An arginine on a helix of the target, a copper resistance phosphate regulon response regulator of the OmpR two-component family, sat ringed by acidic side chains from a 92-residue minibinder. Beside it lay a hydrophobic patch and, farther along, an acidic pocket. All structures and outcomes described here came from a computed model, and are plausible predictions that no measurement has checked.

Target sequence: MKILIVEDQQRLGHFLERGLKEQAYTVTWLRSCAEARDALAESPYDVILLDLTLPDGDGIDLLHQWRKNGFNEPVLILSARNAVEDRIKGLDVGADDYLPKPFSFEELLARIRSLVRRHSAVKQAVLEHRGVRIDLMGHTVQVDGKGLDLTSREYALLEYFMQNPGRILTRTLISEKIWSSNYEIDTNLLDVYMSRLRAKLEGASGKQLFKTVRGVGYQLL

Starting binder: MSREELLRRILERQQRFFEEMLELAKEGAPPEEIERRFREFERWLLRYTSDEVIEYVFFVMLQRRPESEEERRAYDRVMDIAERLFERRRRR

Backbone model:
């Protein structure tokens, strides 16, 4: 589980980073809008903790830009703004939950677990998109109701795309997710696996399901 | 009294105490005086609560945002002392 913290206060940010690492989370801590602006394009996160008061801008505007650019990672707002109007505004812009300051560390952990469960539960039962269906418990794949045999690597690729429908996934993002260490892996290996996955799924469905974005990566349509 | 009511009272007392420490720091009080008052507050907490609540009180202080350069300097002076006192209790 990977958490992004966007918080400019050094003492608080350090405490949060240490406390969440002790809970076995992988944590990235950034301190400004400028640092955080492109973070979601560079790496996926399971939960984002966003303080609204930042030295170089309002965290609401940062969240708005993320949602406008199609990033839908769960966001928990941390804020001293306790007015009902401020909470509604944050949720309307696209936050998943709002935690007013002051809060306890136990409250924070409970909200993180709730966000993780909600998003995991949606994806844990079944993923379905344009006739392709994955049963995550059984590790089985169907196309238009008919079972399809995939290798472990092909299944992992499909699951990743199915969790991000319509999103352009860069070669770097896919390679990091599937192979963990890109430095020693042939960059053409991704293209081989994508060709195999495409042949199996589009052959079974009779539809185009994947788009190659030349020079960038791939997209599940 | 309920746990919620106890925590609410502690939070209210913490807020008043912390404001007093920030004012003393702004007035140039020596660190020894601020530390002495923190030890008195800590003793008060321990009469009614546990180490768990002391950690919560410290975490609430961390969430305060200074609104000016003067307040930031006072906050840092107070928090340097608070961190030494409360972090030692958490190290195990």

The arginine was target R11, met by D76, D80 and E83 from the binder's fourth helix. The binder's third helix covered the patch around target F15 and F103, and R65, in the following loop, reached the pocket formed by target E7, D8 and D51.

## Candidate 1: positions 59 and 80

The first candidate carried F59→Q + D80→Y. Binder F59 had rested against target L12, F15, L16, F103, S104 and F105, while D80 had formed a salt bridge with R11. When assessed, the binder was predicted to perform like the starting design, and the pair was dropped.

Q59 kept contact with target F15 and hydrogen-bonded to the backbone of F105, while Y80 only grazed R11. Binder F58 left F15, and R65 lost its bridge to E7. The new hydrogen bond may have offset these losses, but the mutations could not be judged separately.

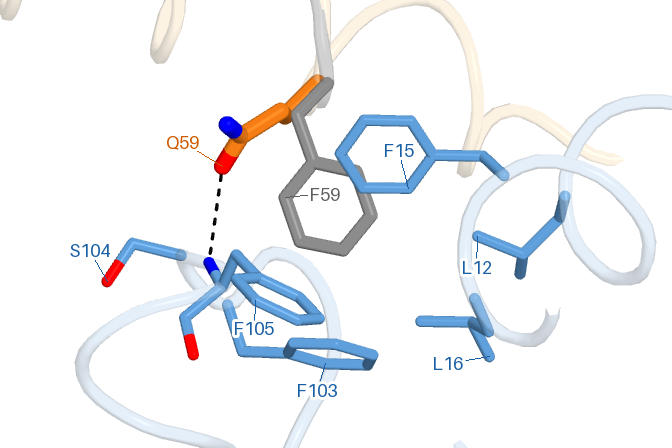
F59→Q beside target L12, F15, F103 and F105, with the old side chain in gray, the new one in orange and target residues in blue. Dashes in these pictures mark polar contacts in a single prediction; only those that persist from model to model count as bonds in the text.

## Candidate 2: alanine at 59

F59→A removed the same ring from the hydrophobic patch, this time alone. The variant looked like neither a better nor a worse binder in the model, so the starting design stayed.

A59 hardly reached target F103 and S104, and R65 again lost E7, but binder Y56 gained contact with F103. The phenylalanine apparently contributed less than its broad footprint suggested.

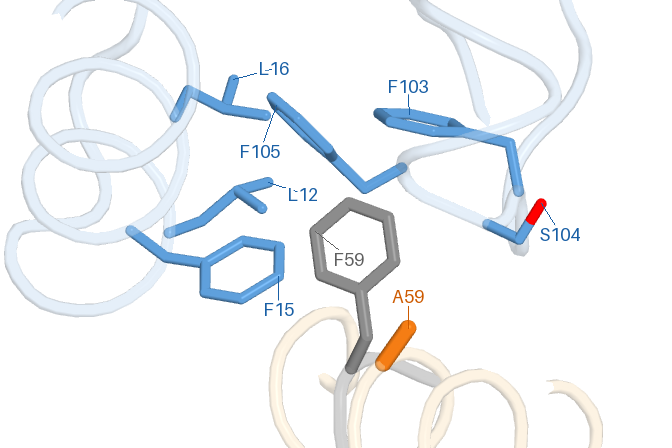
F59→A among target L12, F15, L16 and F103 to F105.

## Candidate 3: positions 52 and 89

E52→R + R89→W changed residues in the third and fourth helices, neither in steady contact with the target. Carrying both, the binder improved in predicted binding and became the best design so far.

Neither new side chain made a lasting contact, so the interface did not explain the gain, and neither mutation could be credited alone.

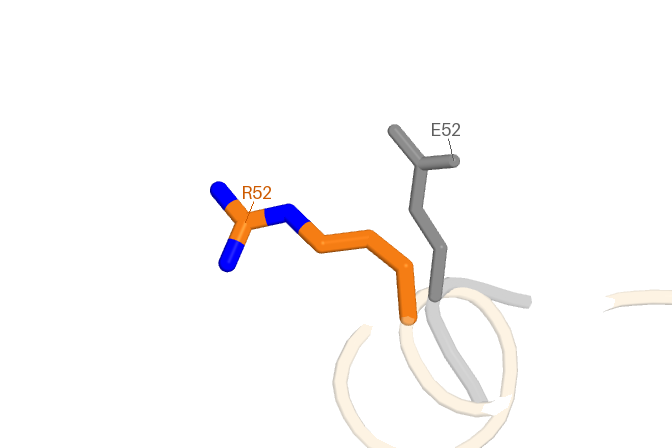
E52→R, with no target residue near enough to be drawn.

## Candidate 4: aspartate at 87

E87→D shortened a fourth-helix side chain that had paired with target R18. Introducing it kept the predicted affinity where it was, and it was not retained.

D87 had the same charge but less reach, and the salt bridge disappeared. That pairing was probably worth little, as is common for exposed ion pairs competing with water.

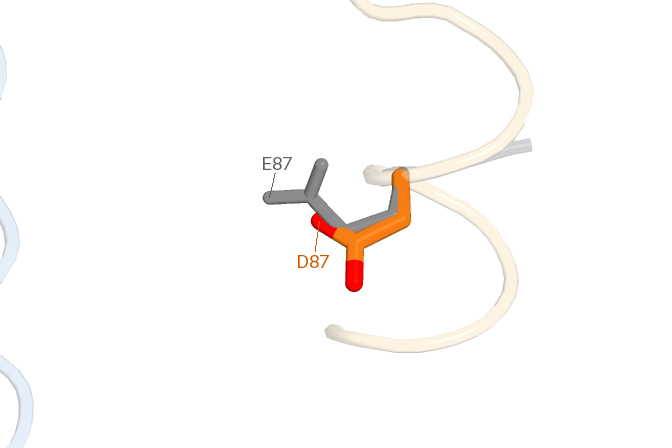
E87→D, with the old binder laid onto the new pose and no target residue close enough to show.

## Candidate 5: asparagine at 62

L62→N replaced a third-helix leucine that had nestled against target R11 and F15. On assessment, the binder was predicted to underperform the best design so far by a wide margin, and it was discarded.

The model could not place this binder with confidence, so there were no reliable new contacts to read. A short polar amide was probably a poor partner for the F15 ring and the hydrocarbon stem of R11.

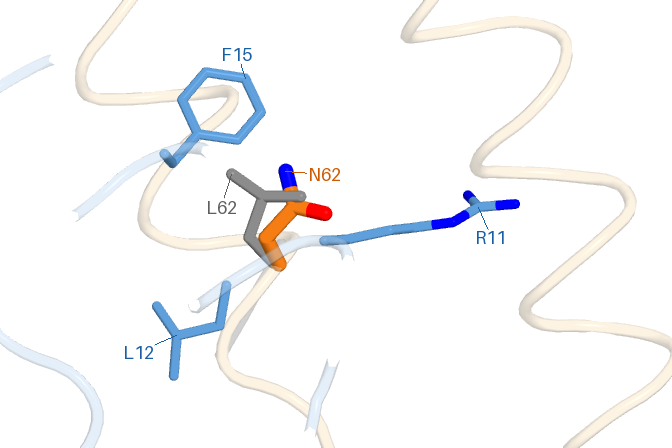
L62→N near target R11, L12 and F15.

## Candidate 6: isoleucine at 62

L62→I exchanged the same leucine, set against target R11 and F15, for its isomer. This variant looked like a worse binder in the model, and leucine stayed.

I62 still touched R11 and F15, added L12 and made a backbone hydrogen bond to target Q9. However, binder Y56 left target S104 and V60 left P102, which was now met by the binder's own L11 and Q15. Isoleucine branches closer to the backbone and may have shifted how the helix sat, suggesting that shape mattered here as well as hydrophobicity.

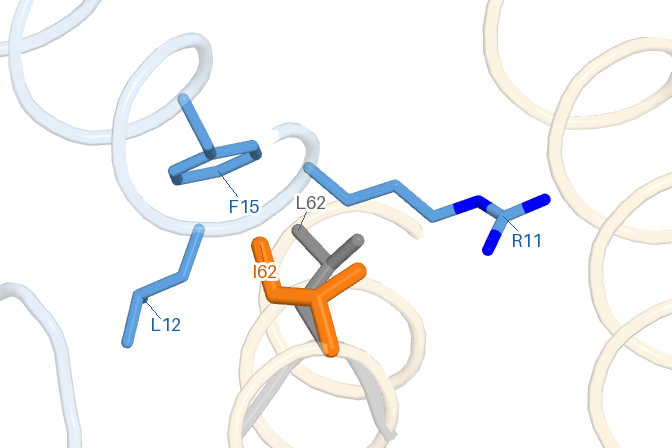
L62→I against target R11, L12 and F15.

## Candidate 7: phenylalanine at 79

M79→F put a ring where a fourth-helix methionine had lain along target R11. Carrying it, the binder was impaired in predicted binding, and the mutation was rejected.

F79 still touched R11, while binder R65 lost its bridge to E7. That bridge had also vanished in neutral candidates, so it was a weak explanation. A rigid ring may simply have fitted around the arginine less well than flexible methionine.

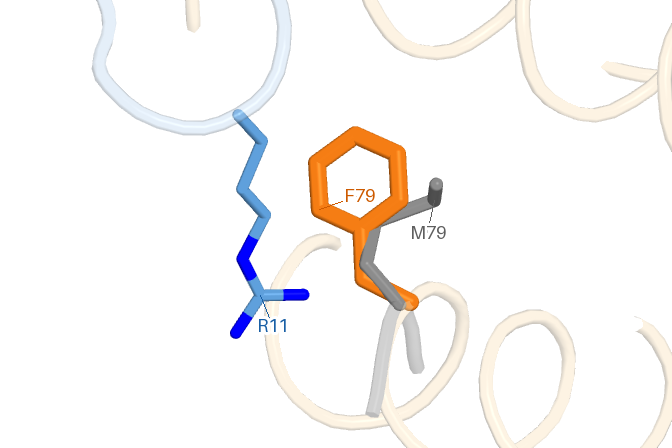
M79→F alongside target R11.

## Candidate 8: methionine at 59

F59→M returned to the ring spanning target L12, F15, L16 and F103 to F105. Introducing it raised the predicted affinity, and it joined R52 and W89 in the best design so far.

M59 touched only F15 and F103. Binder R52 now formed a salt bridge with target E106, although R65 lost E7. Since alanine had matched phenylalanine, bulk seemed to bring no net benefit here. Methionine may have supplied hydrophobic contact while letting the helix settle with R52 in reach of E106.

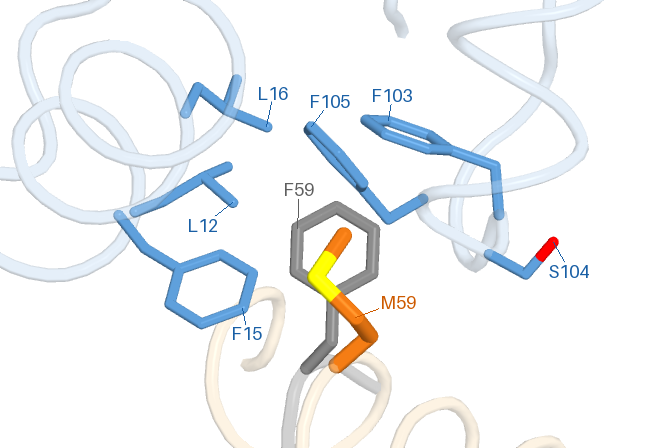
F59→M within the patch of target L12, F15, L16 and F103 to F105.

## Candidate 9: positions 54 and 83

I54→F + E83→Y altered a third-helix residue with no steady target contact and a fourth-helix glutamate that both leaned on target R11 and paired with its charge. The assessed binder was predicted to underperform the best design so far, and neither mutation was kept.

F54 stayed clear of the target. Y83 still lay against R11 and hydrogen-bonded to target H14, and binder Q63 gained contact with K101. The lost salt bridge was a likely cause, though this pair alone could not establish it.

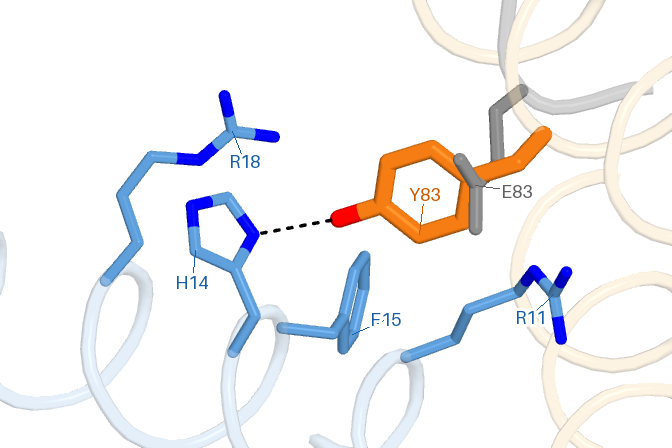
E83→Y near target R11, H14, F15 and R18.

## Candidate 10: tyrosine at 83

E83→Y by itself replaced the glutamate paired with target R11. This variant also looked like a worse binder in the model and was set aside.

Y83 now rested on target F15, and binder L62 gained a backbone hydrogen bond to Q9. The tyrosine found different partners in the two candidates, but both lacked its predecessor's salt bridge, suggesting that the negative charge was worth more than the aromatic contacts.

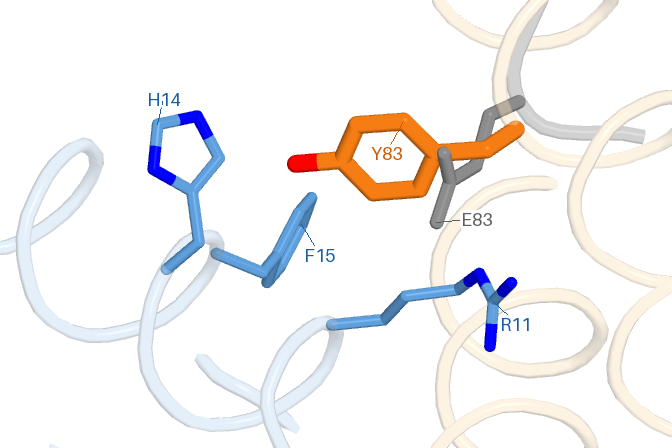
E83→Y beside target R11, H14 and F15.

## Candidate 11: tyrosine at 86

F86→Y added a hydroxyl to a fourth-helix ring that by now touched target F15. Carrying it, the binder was unchanged in predicted binding, and F86 remained.

Y86 made the same contact. The shared ring presumably did the work, with the hydroxyl finding no target partner.

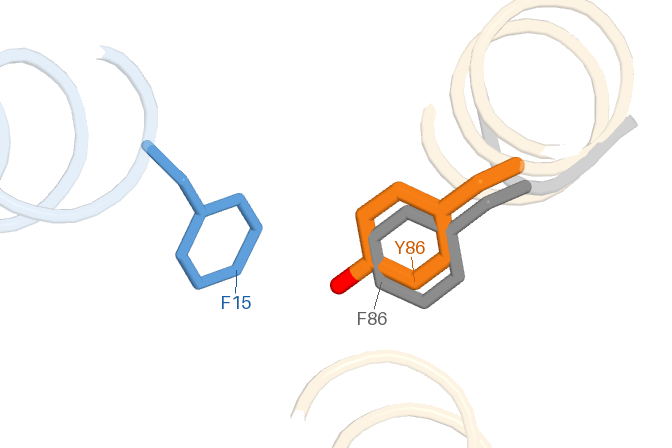
F86→Y next to target F15.

## Candidate 12: tyrosine at 62

L62→Y placed a larger side chain where leucine met target R11 and F15. Introducing it lowered the predicted affinity, so it was not adopted.

Y62 touched R11, L12 and F15, but binder F58 lost its hold on F15, perhaps crowded out. With polar, differently branched and larger replacements all faring worse, the site appeared to suit leucine's particular size and shape.

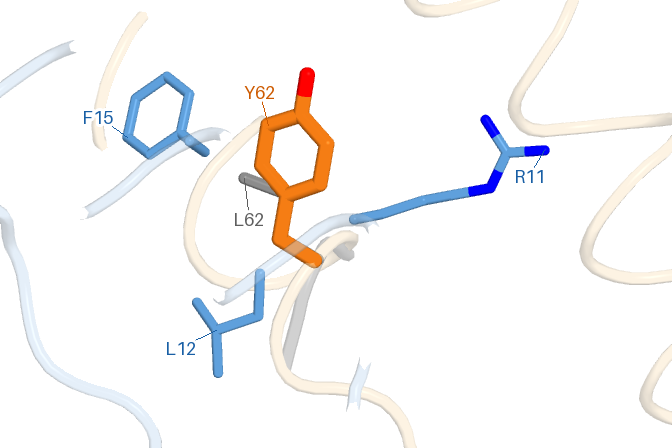
L62→Y against target R11, L12 and F15.

## Candidate 13: asparagine at 48

Y48→N changed a second-helix residue with no lasting target contact. When assessed, the binder was predicted to outperform the best design so far, and it took that place.

N48 did not engage the target either. Binder R65 regained a salt bridge with target D51, as seen in the starting design. Any effect was probably indirect, and the contacts did not reveal how it arose.

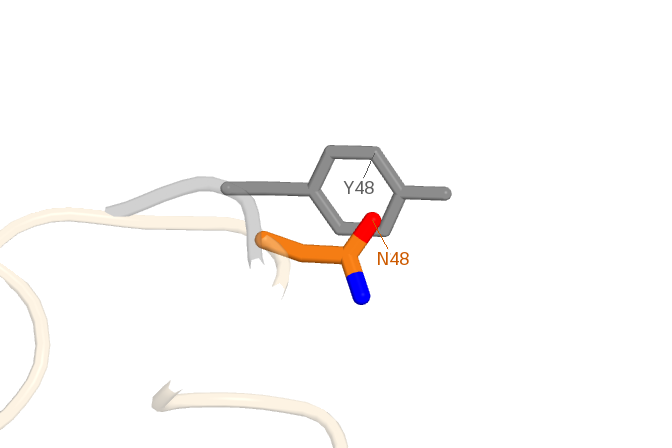
Y48→N, with no target residue within drawing range.

## Candidate 14: positions 59 and 65

M59→A + R65→E trimmed the methionine touching target F15 and F103 and reversed the charge of the loop arginine. R65 had paired with target E7, D8 and D51, lain against Q9 and T53 and hydrogen-bonded to the T53 backbone, despite the nearby positive K101. The variant looked like a far worse binder in the model and was discarded.

A59 only brushed F103, and E65 was left with a hydrogen bond to Q9. Binder R64 lost its backbone hydrogen bond to Q9, and F86 left F15. An acid facing an acidic pocket was the likelier culprit, since alanine at 59 had been tolerated earlier, but neither mutation was tested alone in this background.

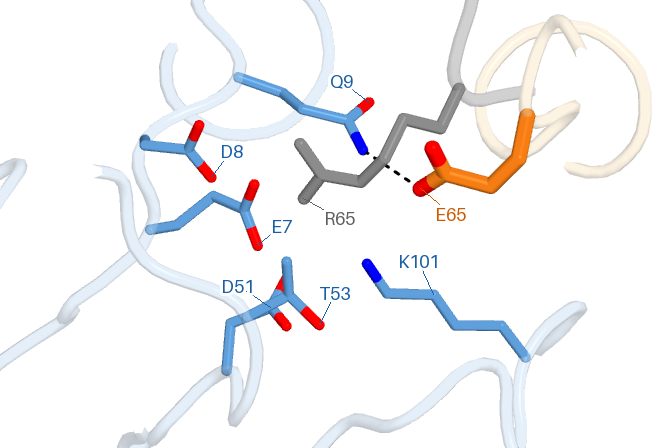
R65→E at the pocket of target E7, D8, Q9, D51, T53 and K101.

## Candidate 15: position 79 again

M79→F again replaced the methionine lying along target R11, now in a binder containing M59 and N48. Carrying it, the binder was severely impaired in predicted binding, and methionine stayed.

F79 still touched R11, so the contacts did not account for the size of the loss. The repeated decline supported the inference that a ring fitted poorly here.

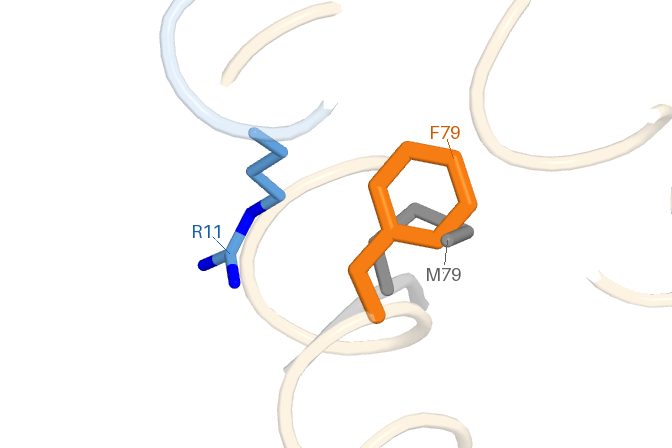
M79→F beside target R11.

## The resulting design

The best design overall was candidate 13, carrying Y48→N + E52→R + F59→M + R89→W. It was predicted to bind far better than the start, with a confidently modelled interface.

Final binder: MSREELLRRILERQQRFFEEMLELAKEGAPPEEIERRFREFERWLLRNTSDRVIEYVFMVMLQRRPESEEERRAYDRVMDIAERLFERWRRR

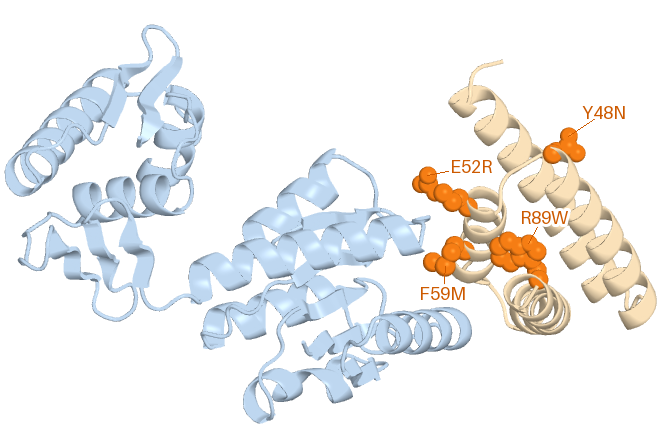
The final complex, with the target in pale blue, the binder in pale orange and side chains that differ from the start as orange spheres.

## What the target wanted

Around target R11, the predictions favored an acid at binder position 83 and methionine at 79, with D76 and D80 completing the acidic rim. On the hydrophobic patch they favored leucine at 62 and methionine at 59, supported by Y56, F58, V60, Q63 and either aromatic ring tried at 86. They also appeared to favor positive charge facing the target's acids, with R65 in the E7, D8 and D51 pocket and R52 near E106, although neither was tested in isolation. The bridge from position 87 to target R18 seemed dispensable.

The predictions argued against asparagine, isoleucine or tyrosine at 62, phenylalanine at 79, tyrosine at 83 and, probably, an acid at 65. Overall they favored well-fitting side chains and matched charges over added bulk.